Student: The target is the copper(I)-binding protein from Actinomycetes: MSSPLTRLRRAAVALAATPLLLVACSSTDDAAPTTAADAVTIREQWIKAAESDMSAAFGELANGADRDLTIVSATSPASATVELHEVVTDDSGAKVMRPKKGGFTIPAHGALALRPGADHIMFMGLNGPLRTGSETPVTLTFDDGSSMTFTAQVRDFPGNQENYVPDEEHGASGSAPAHGG

The starting binder is this nanobody: QVQLVESGGGLVQAGGSLRLSCAASGRISSSYDIGWFRQAPGKEREIVGAILELFMSTYYADSVRGRVTISRDYAQNTVYLQMNSLKPEDTAVYYCAAGFEFISTGRTRAGGNTYWGQGTQVTVSS

Folding the sequences together gives this model.
């Protein structure tokens, strides 16, 4: 009794288990981000209130991916032009803002803070005033071609008043100027 | 009420330097952009340079870029314009201003909240 068909029948039984493996494989990938836009979130986002022409958006961008992600452009219905800007010291020693070549890179599992005096999303040619308390959408495009949209609340910029000391603050004795800072 | 008083103007030879000062007599919010403008005879007033407070950065007109430096002393409530390598075309009345609206094309819009100094004459002889 020499039947090669007996081995083929055993092989057919082994192939019947293959569908279970396919189901198990598909369930392991459901949580992973597939695009840069899926991996990036923003918090504490705001836009400076302005009457015309220029403003900026700020916030903290977080990257949940295992690789660096780069924002290459931005748009908003609020502005004719939106640019990704940095603040640098030029050859004369002046601090100036300019478009950041290459865009904004958010480190793998890291964050990028957009702040006054640092990297920011620049609105140039506002289509109308940005009123305190309104909300404005901003769309970011990443180096993989994906995009995300967030909304930011328009608020007043209080200026560089962080050295203001409220009259009624009792618990700030350890931060008194006599300690150098 | 805020008053801005310029000083440091005068007559200087081409290639020389001057430092203009703008003292404020009241509190100017650190959120206000502040800067220097000039008006030559027969010309419209134009921006020279500004401190852009939101961006903690400066802007300079192309005609002066690399030759001037603007700075602000918040404790003394004073703004300075250091001008070097002066040219006869820099001859103008120089004004300090605060609270103007800076426009991205290098022009400015003075609103009802703009404070202006009286001006100081700078004359550059050839």
């Amino acid at each position: 009794m020499s039947s090669p068909l007996t081995r083929l029948r055993r092989a057919a039984v082994a192939l019947a288990a293959t569908p279970l493996l396919l189901v198990a494989c598909s369930s392991t990938d459901d949580a992973a981000p597939t695009t840069a836009a899926d991996a990036v979130t923003i918090r504490e986002q705001w836009i400076k209130a302005a009457e015309s022409d220029m403003s900026a958006a700020f916030g903290e961008l977080a990257n949940g991916a295992d690789r660096d992600l780069t924002i290459v452009s931005a748009t908003s219905p609020a502005s004719a032009t939106v640019e990704l800007h940095e603040v640098v010291t030029d050859d004369s020693g002046a601090k100036v803002m300019r478009p950041k070549k290459g865009g904004f890179t958010i480190p793998a599992h890291g964050a990028l803070a957009l702040r006054p005096g640092a990297d920011h999303i620049m609105f140039m040619g506002l289509n109308g005033p940005l009123r305190t308390g309104s909300e404005t959408p901003v769309t970011l495009t990443f180096d993989d071609g994906s995009s995300m949209t967030f909304t930011a609340q328009v608020r007043d910029f209080p200026g560089n008043q962080e050295n203001y000391v409220p009259d009624e603050e009792h618990g700030a004795s350890g931060s008194a100027p006599a300690h150098g800072g | 009420q805020v008053q801005l008083v310029e000083s440091g103007g005068g007559l200087v030879q081409a290639g020389g330097s001057l430092r203009l000062s703008c003292a404020a007599s009241g509190r100017i919010s650190s959120s206000y952009d502040i800067g220097w403008f000039r008006q030559a005879p027969g010309k419209e007033r134009e921006i020279v340079g500004a401190i852009l407070e939101l961006f903690m950065s400066t802007y300079y007109a192309d005609s002066v870029r690399g030759r001037v430096t603007i700075s602000r002393d918040y404790a003394q409530n004073t703004v300075y314009l250091q001008m070097n390598s002066l040219k006869p075309e820099d001859t103008a009345v120089y004004y300090c201003a605060a609270g103007f609206e800076f426009i991205s094309t290098g022009r400015t819009r003075a609103g009802g909240n703009t404070y202006w100094g009286q001006g100081t004459q700078v004359t550059v002889s050839s």

Every structure and outcome here comes from computation, not measurement.

Numbering straight along each chain, the binder's Leu54 in CDR2 rests against target Lys48, Phe58, Pro116 and Phe157. Does Leu54Lys push affinity up or down?

Tutor: Far down, in the prediction, with no reliable pose. A charge probably suits this largely hydrophobic patch poorly, especially beside the target's own lysine.

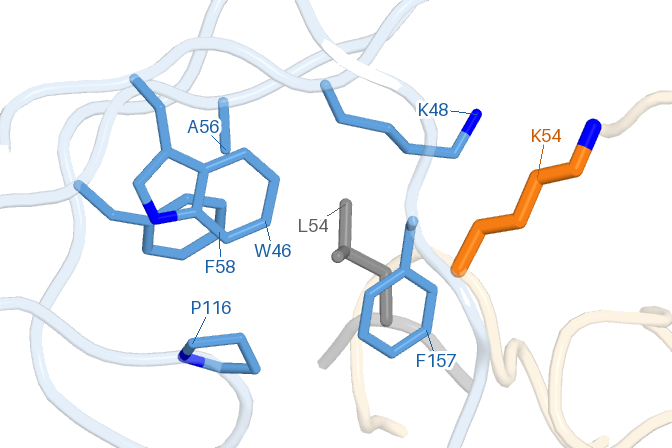
Leu54Lys near target Lys48, Phe58 and Phe157, with the old side chain gray, the new orange and target residues blue. In every panel, a dashed line is a polar contact in that particular model; only those that persist from model to model count as bonds in the text.

Student: Binder Thr58 hydrogen-bonds to target Lys95's backbone, Phe102 contacts target Met54, and Thr105 grazes target Asp53. True or false: Thr58Pro, Phe102Leu and Thr105Ala together outperform the start.

Tutor: False, predicted binding is much worse and its geometry uncertain. Proline lacks a backbone NH, which may spoil the pairing, though no swap is isolated.

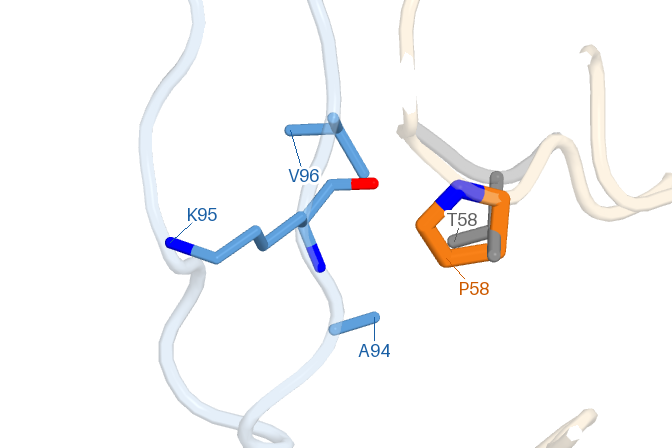
Thr58Pro beside target Ala94, Lys95 and Val96.

Student: Binder Ser29 brushes target Gln161, Glu101 hydrogen-bonds to target Ser52, and Ile103 meets target Asp53. With Ser29Asn, Glu101Asp and Ile103Arg, would binding strengthen?

Tutor: No, it is predicted to weaken sharply. Without a dependable pose, the cause stays open.

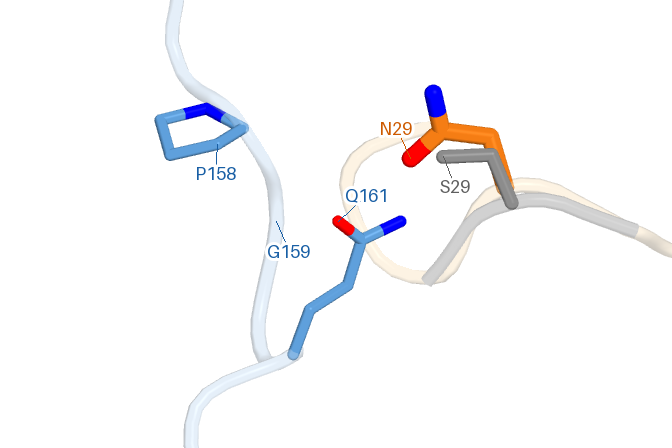
Ser29Asn near target Pro158, Gly159 and Gln161.

Student: How would Glu101Lys, Phe102Leu and Ser104Tyr change the interaction? Binder Ser104 hydrogen-bonds to target Asp53 and, like Phe102, touches target Met54.

Tutor: They would greatly weaken modelled binding, leaving no trustworthy pose. Three CDR3 contacts change at once, so none can be singled out.

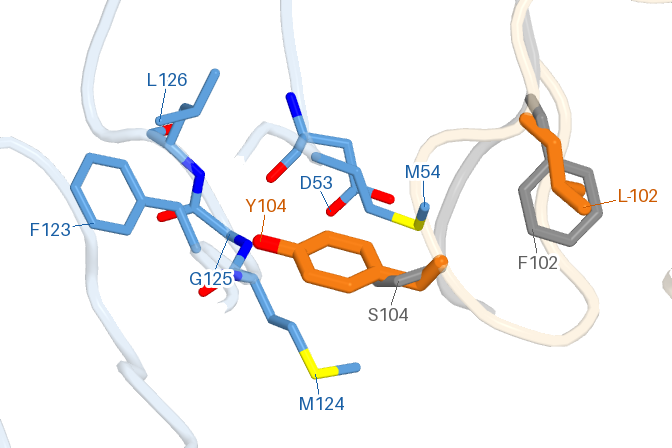
Ser104Tyr and Phe102Leu near target Asp53, Met54 and Met124.

Student: Binder Leu52 only grazes target Met97. Does Leu52Ser move affinity up or down?

Tutor: Steeply down, the prediction says, and placement becomes uncertain. So small a contact doesn't explain that; perhaps leucine supports CDR2's shape.

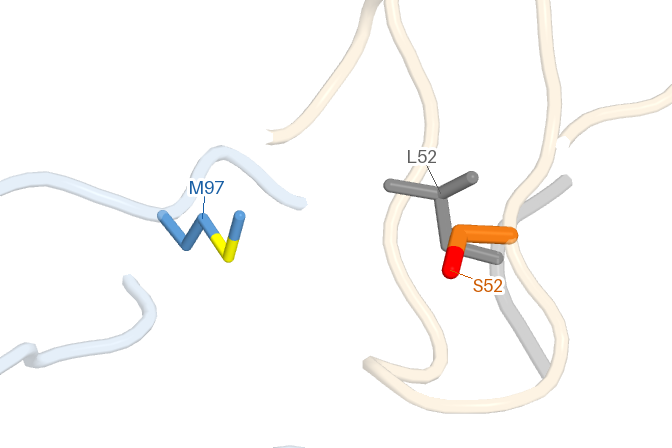
Leu52Ser beside target Met97.

Student: Back to the binder leucine against target Phe58 and Phe157. True or false: Leu54Thr beats the start.

Tutor: False, it is expected to underperform, though less severely than lysine. No firm pose emerges. Threonine is uncharged but probably too short and polar for that patch.

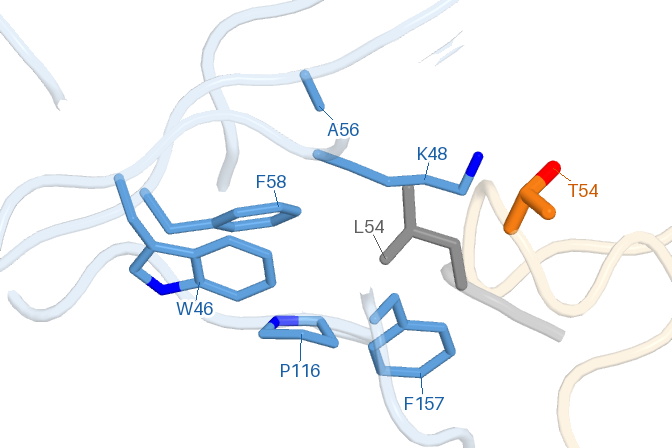
Leu54Thr near target Phe58, Pro116 and Phe157.

Student: Binder Met56 lies against target Pro116 and Gly117, Ser57 against target Val96, and Phe102 against target Met54. Would Met56Ser, Ser57Gln and Phe102Val strengthen binding?

Tutor: No, computed binding falls heavily, with no settled pose. Shrinking two hydrophobic side chains may cost packing, but the glutamine could also matter.

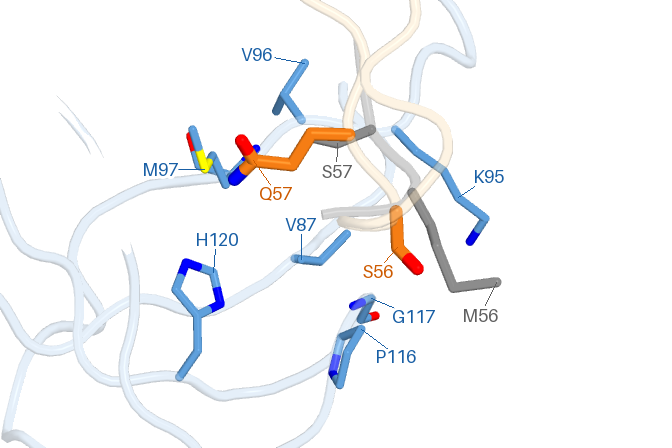
Met56Ser and Ser57Gln near target Val96, Pro116 and Gly117.

Student: Binder Ser31 and Leu54 both touch target Phe157, and Ile103 touches target Asp53. What would Ser31Arg, Leu54Lys and Ile103Thr do?

Tutor: Weaken predicted binding badly, without a credible pose. Leu54Lys does that alone, so we learn little about the others.

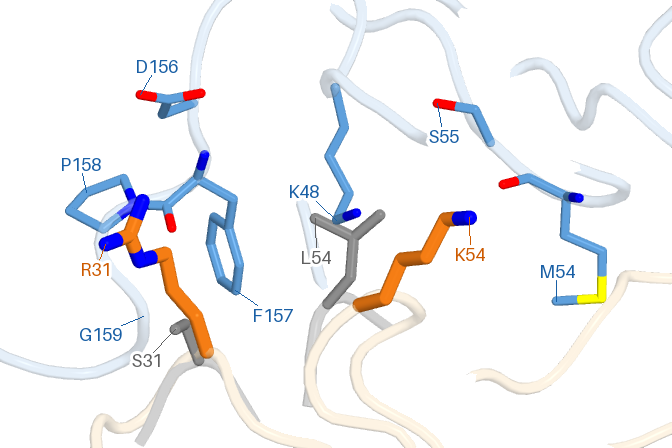
Leu54Lys and Ser31Arg near target Lys48 and Phe157.

Student: And Ser31Tyr alone, at that contact with target Phe157: up or down?

Tutor: Far down, by the prediction, with no clear placement. Aromatic rings can stack, but this spot may lack room for one.

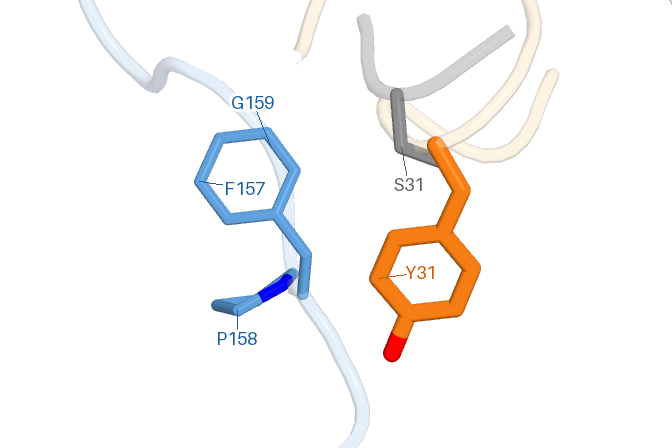
Ser31Tyr near target Phe157, Pro158 and Gly159.

Student: True or false: Ser31Asp with Thr58Arg, changing the contacts with target Phe157 and Lys95, outperforms the start.

Tutor: False, modelled binding is far poorer and the pose unresolved. Aspartate beside an aromatic ring or arginine near a lysine could each be unfavorable.

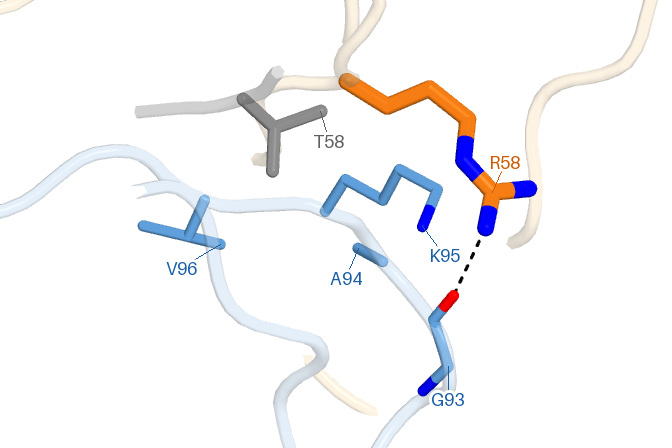
Thr58Arg near target Ala94, Lys95 and Val96.

Student: Binder Leu54 meets the aromatic patch, Ser57 target Val96, and Thr58 target Lys95. Would Leu54Asp, Ser57Asn and Thr58Val bind more strongly?

Tutor: No, far more weakly in the prediction, with no reliable arrangement. Losing leucine is a plausible culprit, given the earlier single swaps.

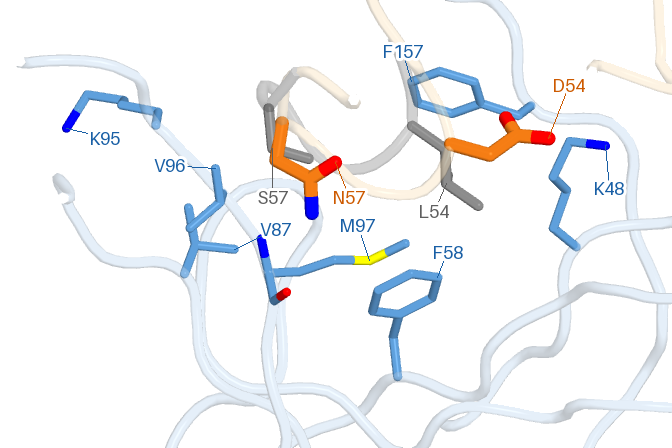
Leu54Asp and Ser57Asn near target Phe58, Val96 and Phe157.

Student: Binder Glu101 and Arg109 hydrogen-bond to target Ser52, while Ile103 touches target Asp53. How would Glu101Gln, Ile103Thr and Arg109Met affect binding?

Tutor: A large loss is predicted, and placement is doubtful. Methionine cannot replace arginine's hydrogen bond, which may contribute.

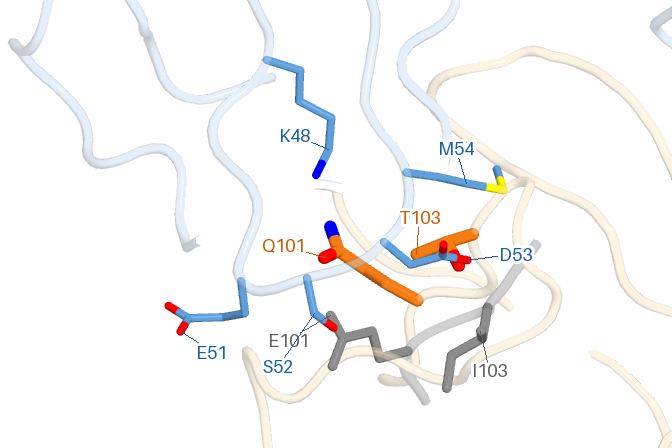
Ile103Thr and Glu101Gln near target Ser52, Asp53 and Met54.

Student: Binder Ser30 hydrogen-bonds to target Asn160's backbone, and Ser57 touches target Val96. Up or down for Ser30Phe with Ser57Tyr?

Tutor: Predicted affinity drops a long way, without a convincing pose. Either ring might crowd a spot that accommodates serine.

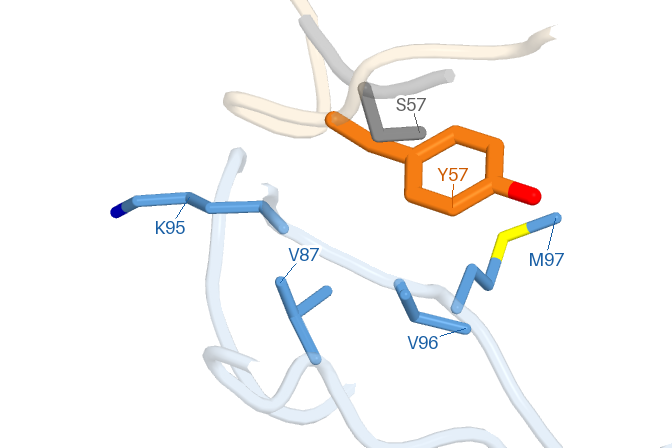
Ser57Tyr near target Val87, Val96 and Met97.

Student: True or false: Ser57Val, at the same contact with target Val96, outperforms the start.

Tutor: True, predicted binding improves. Valine reaches target Val87, Lys95, Val96 and Met97, and its compact, branched shape probably suits these strands. Binder Phe55 loses contact with target Met54, and Glu101 its bond to target Ser52's backbone, yet this becomes the best design so far.

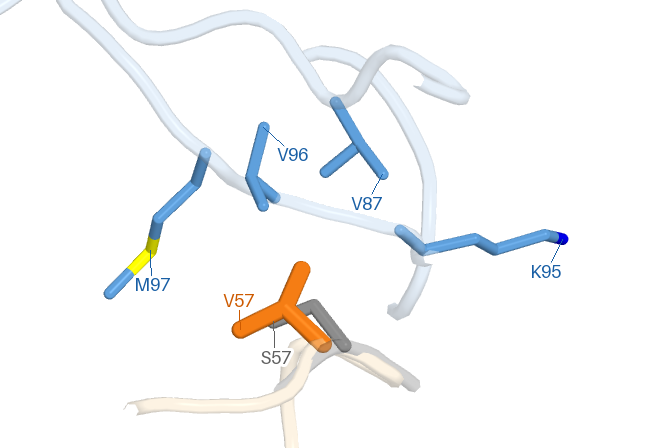
Ser57Val among target Val87, Lys95, Val96 and Met97.

Student: In that design, binder Leu52 brushes target Met97, Glu101 hydrogen-bonds to target Ser52, and Ile103 contacts target Asp53. Would adding Leu52Phe, Glu101Tyr and Ile103Asn strengthen binding?

Tutor: No, it is expected to weaken, so these swaps are dropped. The pose shifts: phenylalanine finds no lasting contact, tyrosine lies against target Asp53, and asparagine only skims target Met54 and Met124. The lost hydrogen bond may contribute.

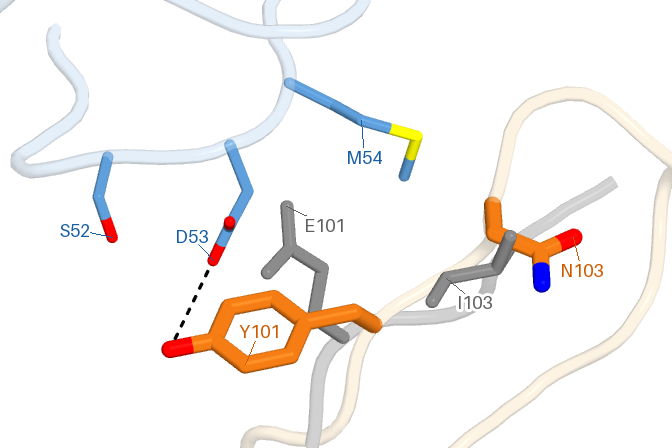
Glu101Tyr and Ile103Asn near target Ser52, Asp53 and Met54.

Student: In the best design so far, binder Met56 touches target Gly117 and Asn160, while Ser104 has no steady partner. How would Met56Arg with Ser104Tyr change things?

Tutor: They would strengthen predicted binding, and both carry forward. The pose shifts, arginine keeps methionine's partners, and tyrosine settles against target Met54 and Met124. Rings pack well against methionine, but neither swap is tested alone, and Ser104Tyr also appears in an earlier losing combination.

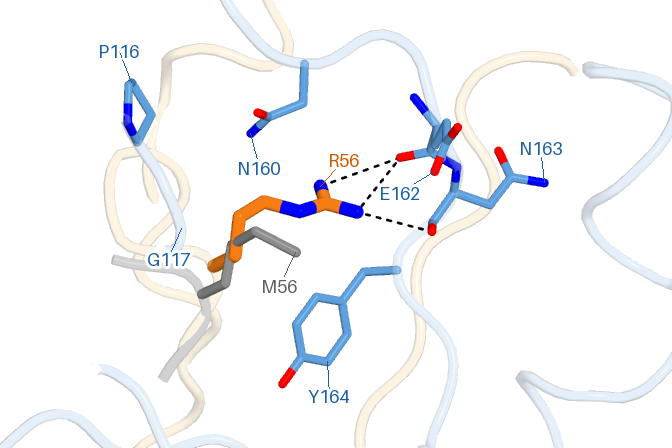
Met56Arg near target Gly117, Asn160 and Tyr164.

Student: Now binder Ser31 touches target Phe157, Tyr32 has no steady partner, and Thr58 pairs backbones with target Lys95. Do Ser31Ala, Tyr32Asp and Thr58Ser push affinity up or down?

Tutor: Up, in the prediction, so all three stay. Alanine keeps its contact and aspartate makes no steady one. Serine retains the backbone pairing and adds hydrogen bonds to target Tyr164. Binder Arg56, Tyr60 and Tyr104 also gain contacts with target Tyr164, Ala94 and His85, respectively. Engaging Tyr164 may explain the gain, though no swap earns individual credit.

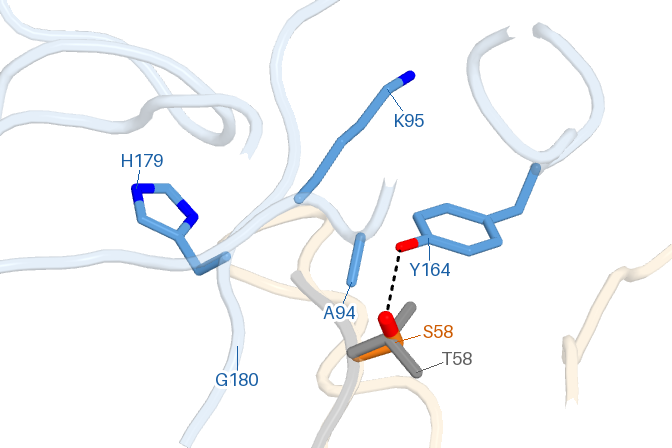
Thr58Ser near target Lys95 and Tyr164.

Student: Which design comes out best overall?

Tutor: The one carrying Ser31Ala, Tyr32Asp, Met56Arg, Ser57Val, Thr58Ser and Ser104Tyr. It has a confidently modelled interface and far better predicted binding than the start: QVQLVESGGGLVQAGGSLRLSCAASGRISSADDIGWFRQAPGKEREIVGAILELFRVSYYADSVRGRVTISRDYAQNTVYLQMNSLKPEDTAVYYCAAGFEFIYTGRTRAGGNTYWGQGTQVTVSS

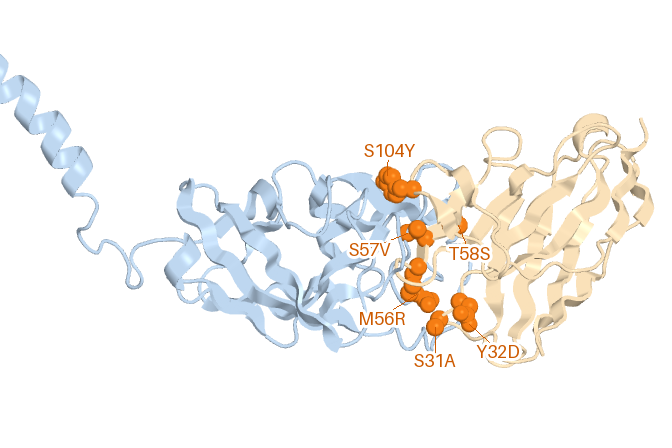
The final complex, target pale blue and binder pale orange, with side chains that differ from the start as orange spheres.

Student: What does this target want from a binder?

Tutor: The predictions favor a hydrophobic CDR2 core: Leu54 against target Phe58, Pro116 and Phe157, Val57 against target Val87, Val96 and Met97, and the unvaried Phe55 against target Met97, His120 and Met122. In CDR3, the best design sets aromatic Phe102 and Tyr104 against target Met54, with Tyr104 also reaching its neighboring methionines.

Polar contacts surround that core. Binder Ser58 pairs with target Lys95's backbone and bonds to target Tyr164. Binder Ser30, Glu53, Arg56 and framework Tyr74 engage the target loop from Asn160 to Tyr164. Binder Glu101 bonds to target Ser52, and Arg109 forms a salt bridge with target Asp53.

The predictions favor keeping binder position 31 small, and disfavor polar or charged residues at 54 and serine at 52. Proline at 58, rings at 30 or 57, and replacements for Glu101 or Phe102 also fare poorly, though only in combinations, so those warnings are less certain.